Remodeling a nanobody against dephospho-CoA kinase

The surface covered by this nanobody was a largely helical patch on dephospho-CoA kinase from an Actinomycetota bacterium. It offered a phenylalanine, a methionine and several leucines, interspersed with polar and charged side chains, and it extended onto neighboring loops.

The target had this sequence: MILVGLTGGIGSGKSTVSRLLHERGCAIIDGDQIARDLQVPHGPAIPALAARFPDAVHDGVLDRQKLAQTVFTNPDELAALNGIMLPLINEGIMAQIADHAQGNGLVVLDMPLLAEFPRRDLSGIVVVDIDPEIAVVRLVSQRGMNEDDVRARMSKQATREKRLAIADRVITNDGSFEDLVRQVDECVVWAKGLPKAGPRAGEPVRS

The binder, a nanobody of 113 residues, started as: QVQLQESGGGLVQPGGSLRLSCAASGTNIRYTAIGWYRQAPGKERELVASINFIDLIYYAESVEGRFTISRDNVKNTLYLQMNSLKPEDTAMYYCRDMDTDSWGQGTQVTVSS

Folding the sequences together gives this model.
């Protein structure tokens, strides 16, 4: 397996790049989807939740409102929930990594804030980058946002420099969609030449 | 260090709307319990709304149906959309990382004619 981290800043188009990579046969590991799948009726988290929060689980179905009322009003209950769910989410991510470990496939770990919250021993890091002025124009025109508000939001993110400093490859989303597709195609070719991920690849780096 | 910066407060007439933002750094809000508290003059801070990493959501009874909490994991930012504001909603609003017990500086919301 080749395991590539994918990240980018506001307005960069990272989600578009992720979709394009998926269409080209890359496996996408999405931690938010893993968290949702753990909690479906009769899902993998339900037995542990039922044991710890019996009033919040009915016939294998999580009563999310009851659970929320229980955990947000009591710090000990919140800590207990975290102690169940956070390990399960990490195990889910690592299990998907392990499912691909023996293959020849390109696997993408789609992570916002990868510069701020790094992962161990990735084969490489792809950063989706955009000229800040083009990002402003795009967000204003596409979302109807005020330009001053957009610039204020952009100034509160991890710096472009920090993201570029961790990049092994940059996809620049300054041009047409066709140019973006071409760069994604080139990125896939480049990524196939990367070293295979190690046995601890994708684990969080603890601060 | 966890740092939380609130914004979006202001003066608004009854029935109006505001959107509060809380920009986080030093923590990944995707994996934390984070929420909004408020403190009116002479009163204790009270939990208004909270959300965690599995999208459990809590609202205080006094704001349910009027306020909406949300977050943007790409921006590492928490939001509170406040609709149908009442004079009783006048308070300093604080963002809190509930896992680390870290607080922001607050943003003032004033609802009056």
């Amino acid at each position: 397996m080749i395991l590539v981290g994918l990240t980018g800043g506001i307005g960069s188009g990272k989600s578009t790049v992720s979709r394009l990579l998926h269409e080209r046969g890359c496996a996408i590991i999405d931690g938010d989807q893993i968290a949702r799948d753990l909690q479906v009726p009769h899902g993998p988290a339900i037995p542990a939740l039922a044991a710890r929060f019996p009033d919040a689980v009915h016939d294998g179905v999580l009563d999310r409102q009851k659970l929320a009322q229980t955990v947000f009003t009591n710090p000990d209950e919140l800590a207990a929930l975290n102690g169940i769910m956070l390990p399960l989410i990490n195990e889910g991510i690592m299990a998907q990594i392990a499912d691909h470990a023996q293959g020849n496939g390109l696997v993408v770990l789609d992570m916002p804030l990868l510069a701020e919250f790094p992962r161990r021993d990735l084969s490489g890091i792809v950063v989706v980058d955009i000229d800040p002025e083009i990002a402003v124009v795009r967000l204003v025109s596409q979302r109807g946002m005020n330009e001053d508000d957009v610039r204020a939001r952009m100034s509160k993110q991890a710096t472009r420099e920090k993201r570029l400093a961790i990049a092994d490859r940059v996809i620049t989303n300054d041009g047409s969609f066709e140019d973006l597709v071409r760069q994604v195609d080139e990125c896939v070719v480049w990524a196939k030449g990367l070293p295979k991920a190690g046995p601890r690849a994708g684990e969080p780096v603890r601060s | 260090q966890v740092q939380l910066q609130e914004s979006g407060g202001g003066l608004v007439q009854p029935g109006g709307s505001l959107r509060l933002s809380c920009a986080a750094s030093g923590t990944n809000i995707r994996y934390t319990a984070i929420g909004w508290y408020r403190q009116a003059p002479g009163k204790e801070r009270e939990l208004v709304a909270s959300i965690n990493f599995i999208d459990l959501i809590y609202y205080a009874e006094s704001v349910e149906g009027r306020f909406t909490i949300s977050r943007d994991n790409v921006k590492n930012t928490l939001y509170l959309q406040m609709n149908s504001l009442k004079p009783e909603d006048t308070a300093m609003y604080y963002c809190r990382d509930m896992d680390t017990d870290s607080w922001g500086q607050g943003t003032q919301v004033t609802v009056s004619s």

Residues are numbered sequentially along each chain, not by an antibody numbering scheme. All structures and binding outcomes were predicted by computer, and none was measured.

The first design carried D55→V in CDR2, and with it the binder was expected to bind less tightly than the starting design. Binder D55 had formed a backbone hydrogen bond with target R64, and valine kept that bond, although binder K75 in the framework lost its contact with target I10. Replacing a carboxylate with a branched hydrocarbon beside an arginine may have been unfavorable even with the backbone interaction intact. The substitution was dropped.

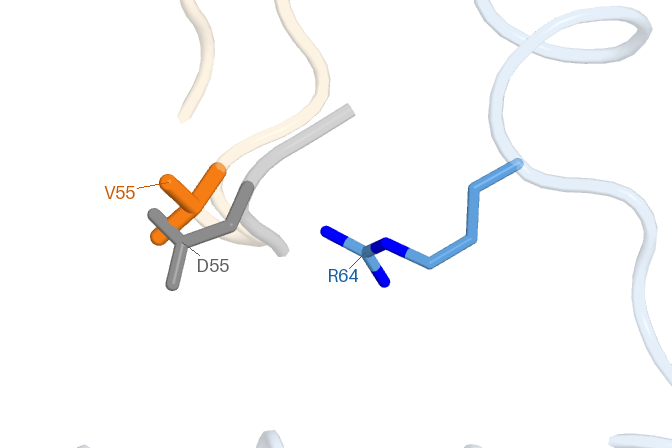
D55→V is shown beside target R64, with the old side chain in gray, the new one in orange and the target's residues in blue. Only one of the repeated predictions is pictured each time, with dashes for its possible hydrogen bonds; a bond that most other predictions lack is treated as absent in the text.

The I51→D variant was predicted to be a weaker binder than the starting design. Both isoleucine and aspartate at this CDR2 position only grazed target F72, and binder I54 even gained a backbone hydrogen bond to target Q39, so the contacts did not explain the loss. One possibility is that the isoleucine supported the loop from within, a role that suits a charged group poorly. Binder I51 was kept.

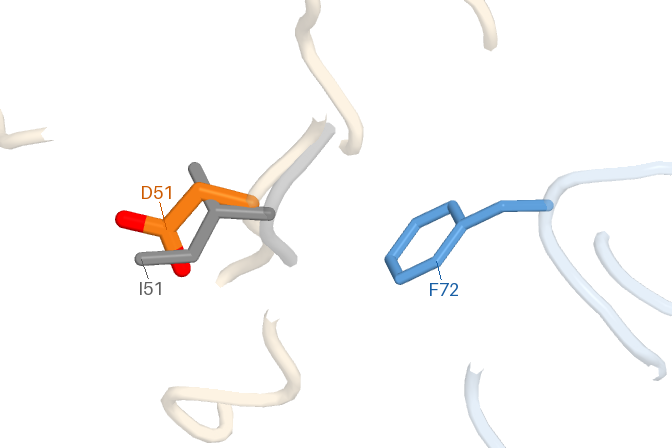
I51→D is shown with target F72.

Modeling suggested that, upon D99→N in CDR3, the binder gained affinity for the target. The aspartate had formed a hydrogen bond with target N82, whereas the asparagine only brushed target L78 and N82. Binder Y31 also lost contact with target L86, and binder N76 with target L113. These lost contacts offered no explanation for a gain, but since the two side chains are similar in shape, removing a negative charge near a partly nonpolar surface may have helped. This became the best design so far, and N99 was carried forward.

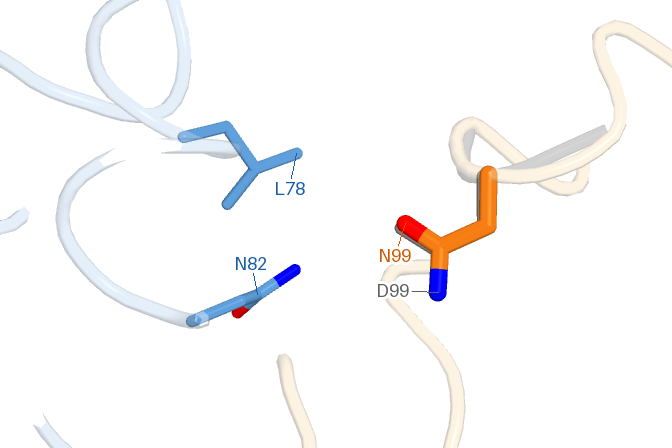
D99→N is shown near target L78 and N82, with the old binder superimposed on the new pose.

With N52→R in CDR2, the predicted hold of the binder on the target loosened greatly. The compact asparagine had rested against target F72, but the arginine variant could not be placed reliably on the target, leaving its contacts unknown. A long, charged side chain was probably hard to accommodate among the nonpolar groups around that ring. Binder N52 stayed.

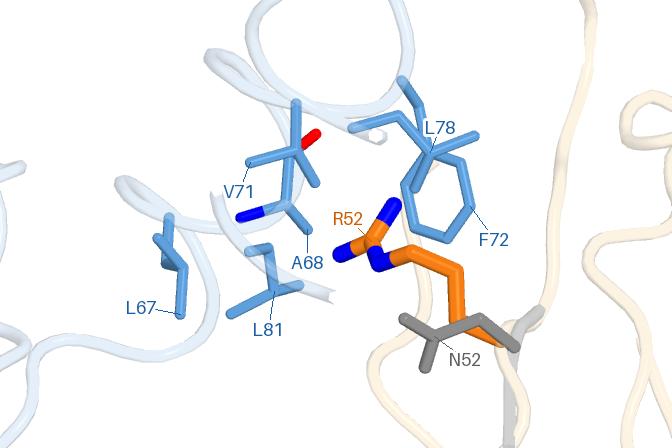
N52→R is overlaid on the earlier design's pose, among target L67, A68, V71, F72, L78 and L81.

With D55→R, the binder was expected to bind far less tightly than the best design so far. The arginine preserved the backbone hydrogen bond to target R64 and added a salt bridge to target D32, but it also brought its positive charge close to target R36. Repulsion in this arginine-bearing part of the target may have outweighed the new attraction, which is why a salt bridge has to be judged along with the charges around it. Binder D55 was retained.

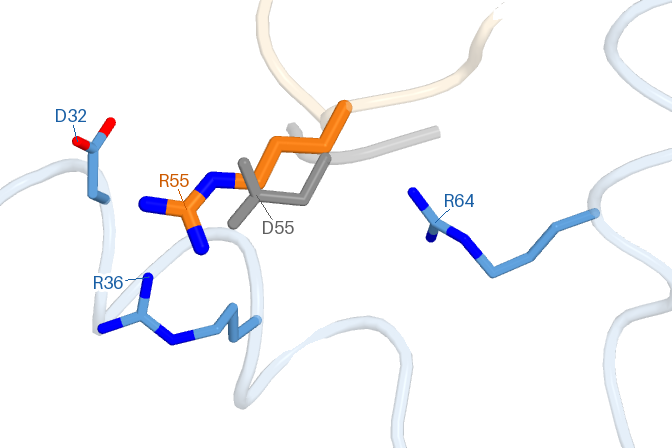
D55→R is shown with target D32, R36 and R64.

The Y31→F variant, altered in CDR1, was about the same as the best design so far in predicted binding. The tyrosine had formed a hydrogen bond with target D32 and lain against target P112. Without the hydroxyl, the pose shifted: the phenylalanine met target L86 and M111, and binder N76 regained contact with target L113. New nonpolar packing appeared to compensate for the interactions given up. With no clear advantage, the substitution was not carried forward.

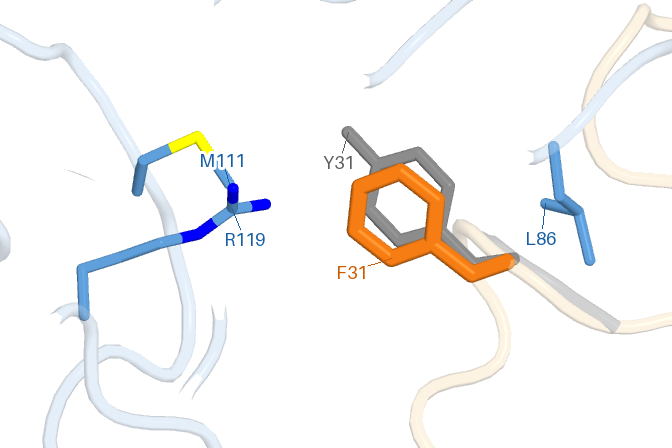
Y31→F is shown with target L86, M111 and R119, the old binder having been superimposed on the new pose.

Upon I54→L in CDR2, modeling indicated that the binder gained affinity. Like isoleucine, leucine nestled against target Q39, L81 and M85 and made a backbone hydrogen bond to target R64. Nearby, binder F53 lost contact with target M85, and binder L56 with target A68. No new partner accounted for the gain, but moving the branch one carbon farther from the backbone may have let the same nonpolar volume fit more comfortably. The binder with L54 and N99 became the best design so far.

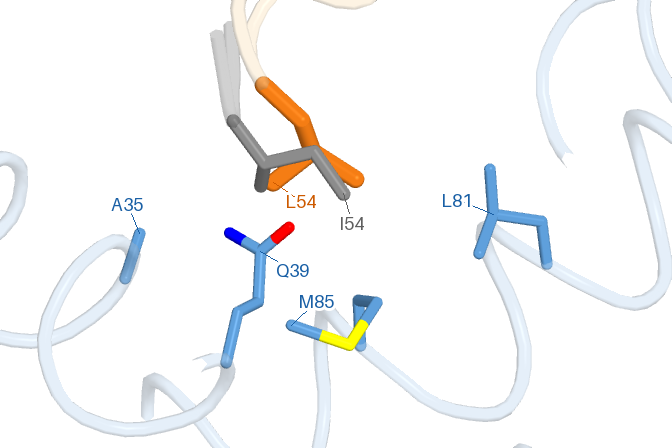
I54→L is shown among target A35, Q39, L81 and M85.

With N52→Y, the computed hold on the target became much looser. An aromatic ring can in principle stack on a phenylalanine, yet where the asparagine had touched target F72, tyrosine yielded no dependable model of the complex. Neutral tyrosine and charged arginine had fared alike here, which pointed to size as the likely shared problem. The asparagine was again kept.

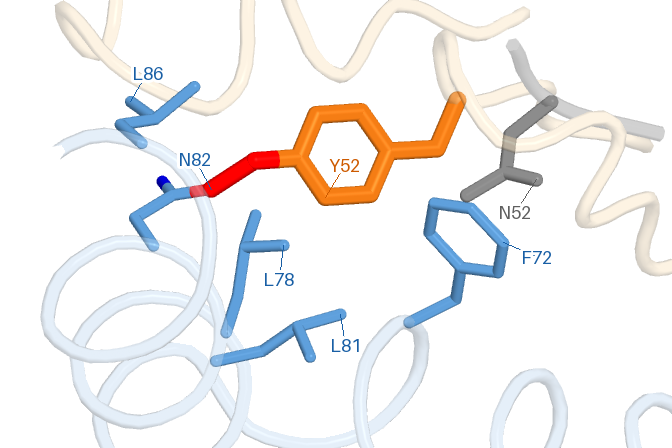
N52→Y is shown with target F72, L78, L81, N82 and L86.

With Y58→D in CDR2, the binder was expected to bind much less tightly. The tyrosine had spread across target A68, Q69, F72 and T73, while the position of the aspartate variant on the target remained uncertain. A short carboxylate cannot cover a helical face as a broad ring does, and it is costly to remove from water, so both shape and charge may have contributed. The substitution was discarded.

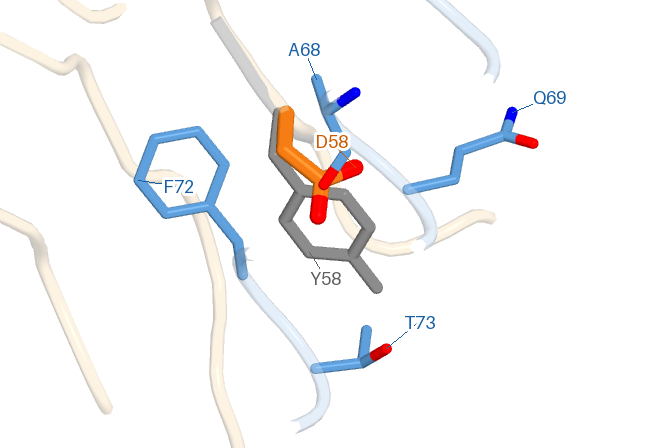
Y58→D is overlaid on the earlier design's pose, beside target A68, Q69, F72 and T73.

The L54→P variant was predicted to be a far weaker binder than the best design so far. Leucine had combined packing against target Q39, L81 and M85 with a backbone hydrogen bond to target R64, and no trustworthy arrangement emerged for proline. Proline has a shorter reach, restricts the backbone and lacks an amide hydrogen, so it may have disturbed both the packing and the shape of the loop. Binder L54 remained.

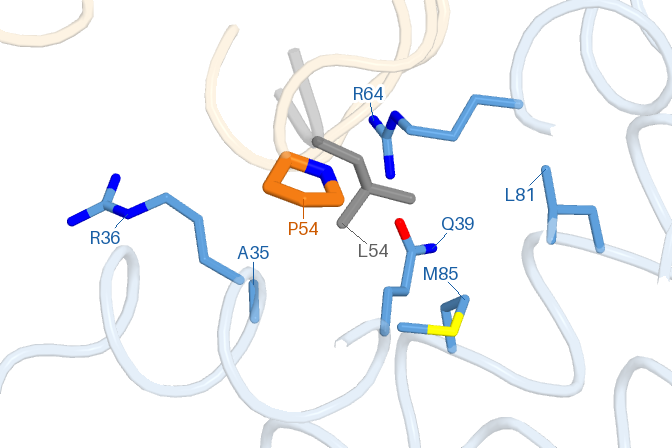
L54→P is shown among target A35, R36, Q39, R64, L81 and M85.

Modeling suggested that S50→A in CDR2 raised the binder's affinity for the target. Serine and alanine both sat against target F72, so the contacts alone did not distinguish them. Alanine is serine without the hydroxyl, and a small nonpolar group plausibly suited the aromatic ring better than a polar one that needed a hydrogen-bonding partner. A50 joined L54 and N99 in the best design so far.

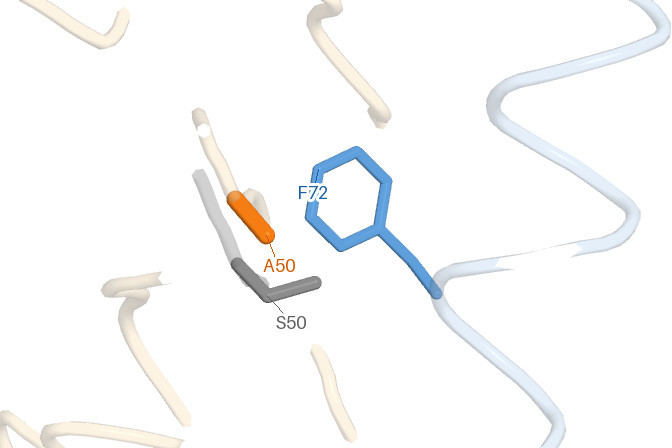
S50→A is shown beside target F72.

With Y31→M, the modeled hold of the binder loosened. The tyrosine had formed a hydrogen bond with target D32 and lain against target D32, P112 and L113, whereas methionine, in a shifted pose, only skimmed target L86. Binder N28, A33 and F53 gained contacts with target F117, L78 and M85, respectively, but binder E64 lost a hydrogen bond to target Q65 and binder N76 left target I10. Since phenylalanine had been tolerated earlier, the ring seemed to matter more than the hydroxyl. Binder Y31 was kept.

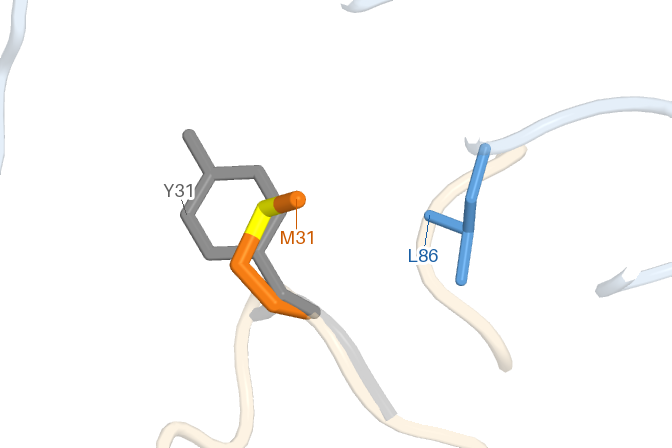
Y31→M is shown near target L86, with the old binder superimposed on the new pose.

With L54→F, the binder was expected to bind far less tightly. Phenylalanine kept the leucine's contacts with target Q39, L81 and M85 and its backbone bond to target R64. Elsewhere the changes were mixed: binder A33 and F53 gained packing, for example, while binder E64 lost its hydrogen bond to target Q65. These changes did not readily explain so large a loss. The ring may have been too bulky or rigid for a site that accommodated leucine and isoleucine, and the substitution was dropped.

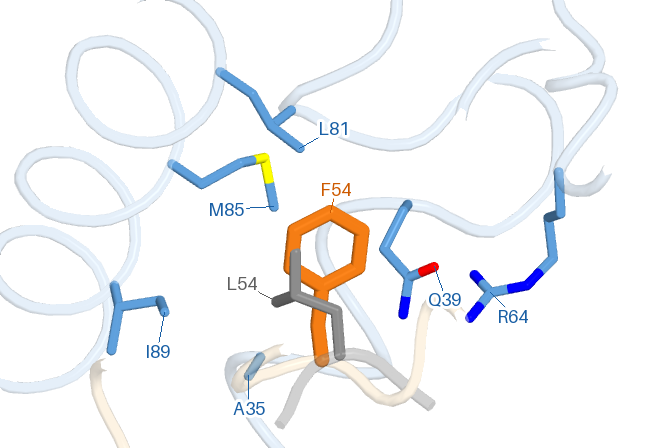
L54→F is shown among target A35, Q39, R64, L81, M85 and I89.

The L56→K variant was computed to be a much weaker binder than the best design so far. This CDR2 leucine had fitted against target R64, L67 and F72, and the lysine variant had no well-defined placement. Lysine would bring a positive charge toward both an arginine and a nonpolar surface, either of which could have disfavored it. Binder L56 was retained.

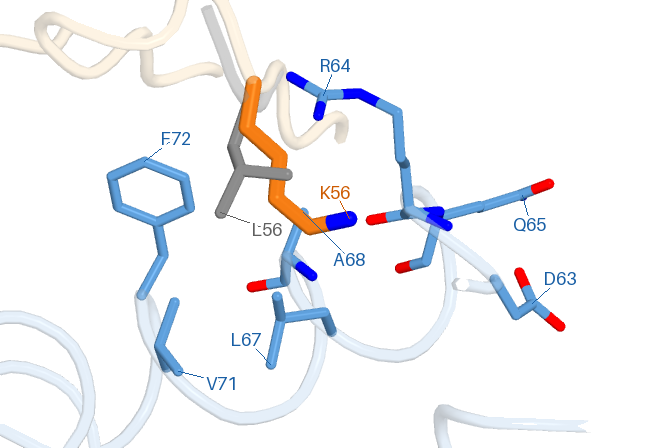
L56→K is overlaid on the earlier design's pose, with target residues including R64, L67, V71 and F72.

Upon R30→K in CDR1, modeling suggested that the binder roughly retained its affinity. The arginine had made a salt bridge with target D32 while lying close to the like charge of target R36. Lysine made only glancing contact with target D32, so the loss of an attraction may have been balanced by relief from a repulsion. The substitution was not carried forward.

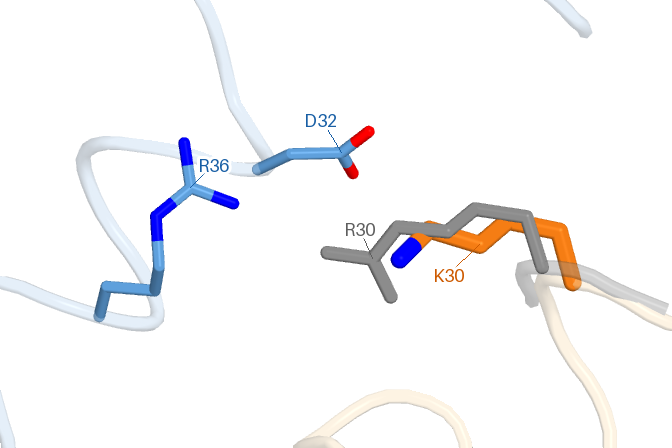
R30→K is shown with target D32 and R36.

The best design overall carried S50→A/I54→L/D99→N. It was predicted to bind far better than the starting design, and its interface was modeled with confidence.

Its sequence was: QVQLQESGGGLVQPGGSLRLSCAASGTNIRYTAIGWYRQAPGKERELVAAINFLDLIYYAESVEGRFTISRDNVKNTLYLQMNSLKPEDTAMYYCRDMNTDSWGQGTQVTVSS

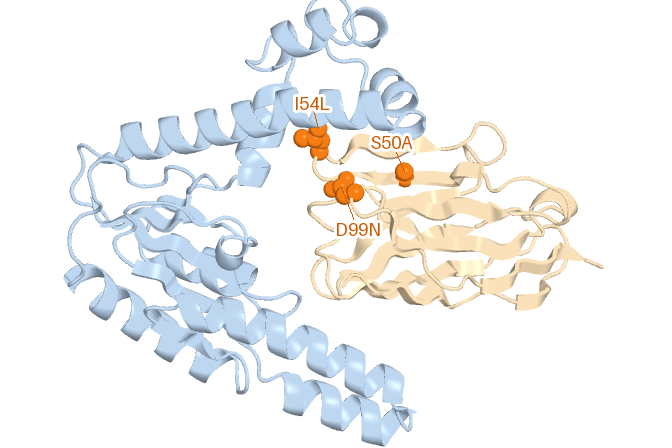
The whole final complex is shown with the target in pale blue, the binder in pale orange and the side chains that differ from the start as orange spheres.

Taken together, the predictions favored a binder that used CDR2 to fit closely against the target's nonpolar helical surface. Target F72 was surrounded by binder A50, N52, L56 and Y58, with support from framework L47 and CDR3 M98. The preferred side chains were small and nonpolar at binder position 50, compact at 52, aliphatic at 56 and broad and aromatic at 58. At position 54, facing target Q39, L81 and M85, leucine was the best of the residues tried, and the binder's backbone at 54 and 55 engaged target R64.

Around this core, the predictions favored aspartate at binder position 55, an aromatic ring at 31 and neutral asparagine over aspartate at 99, while accepting either arginine or lysine at 30. They argued against extra bulk at 52 or 54, proline at 54, valine or arginine at 55, and the charged replacements tried at 51, 56 and 58. On this surface, the predicted gains came from small adjustments of shape and polarity, none of which added a new contact at the substituted position.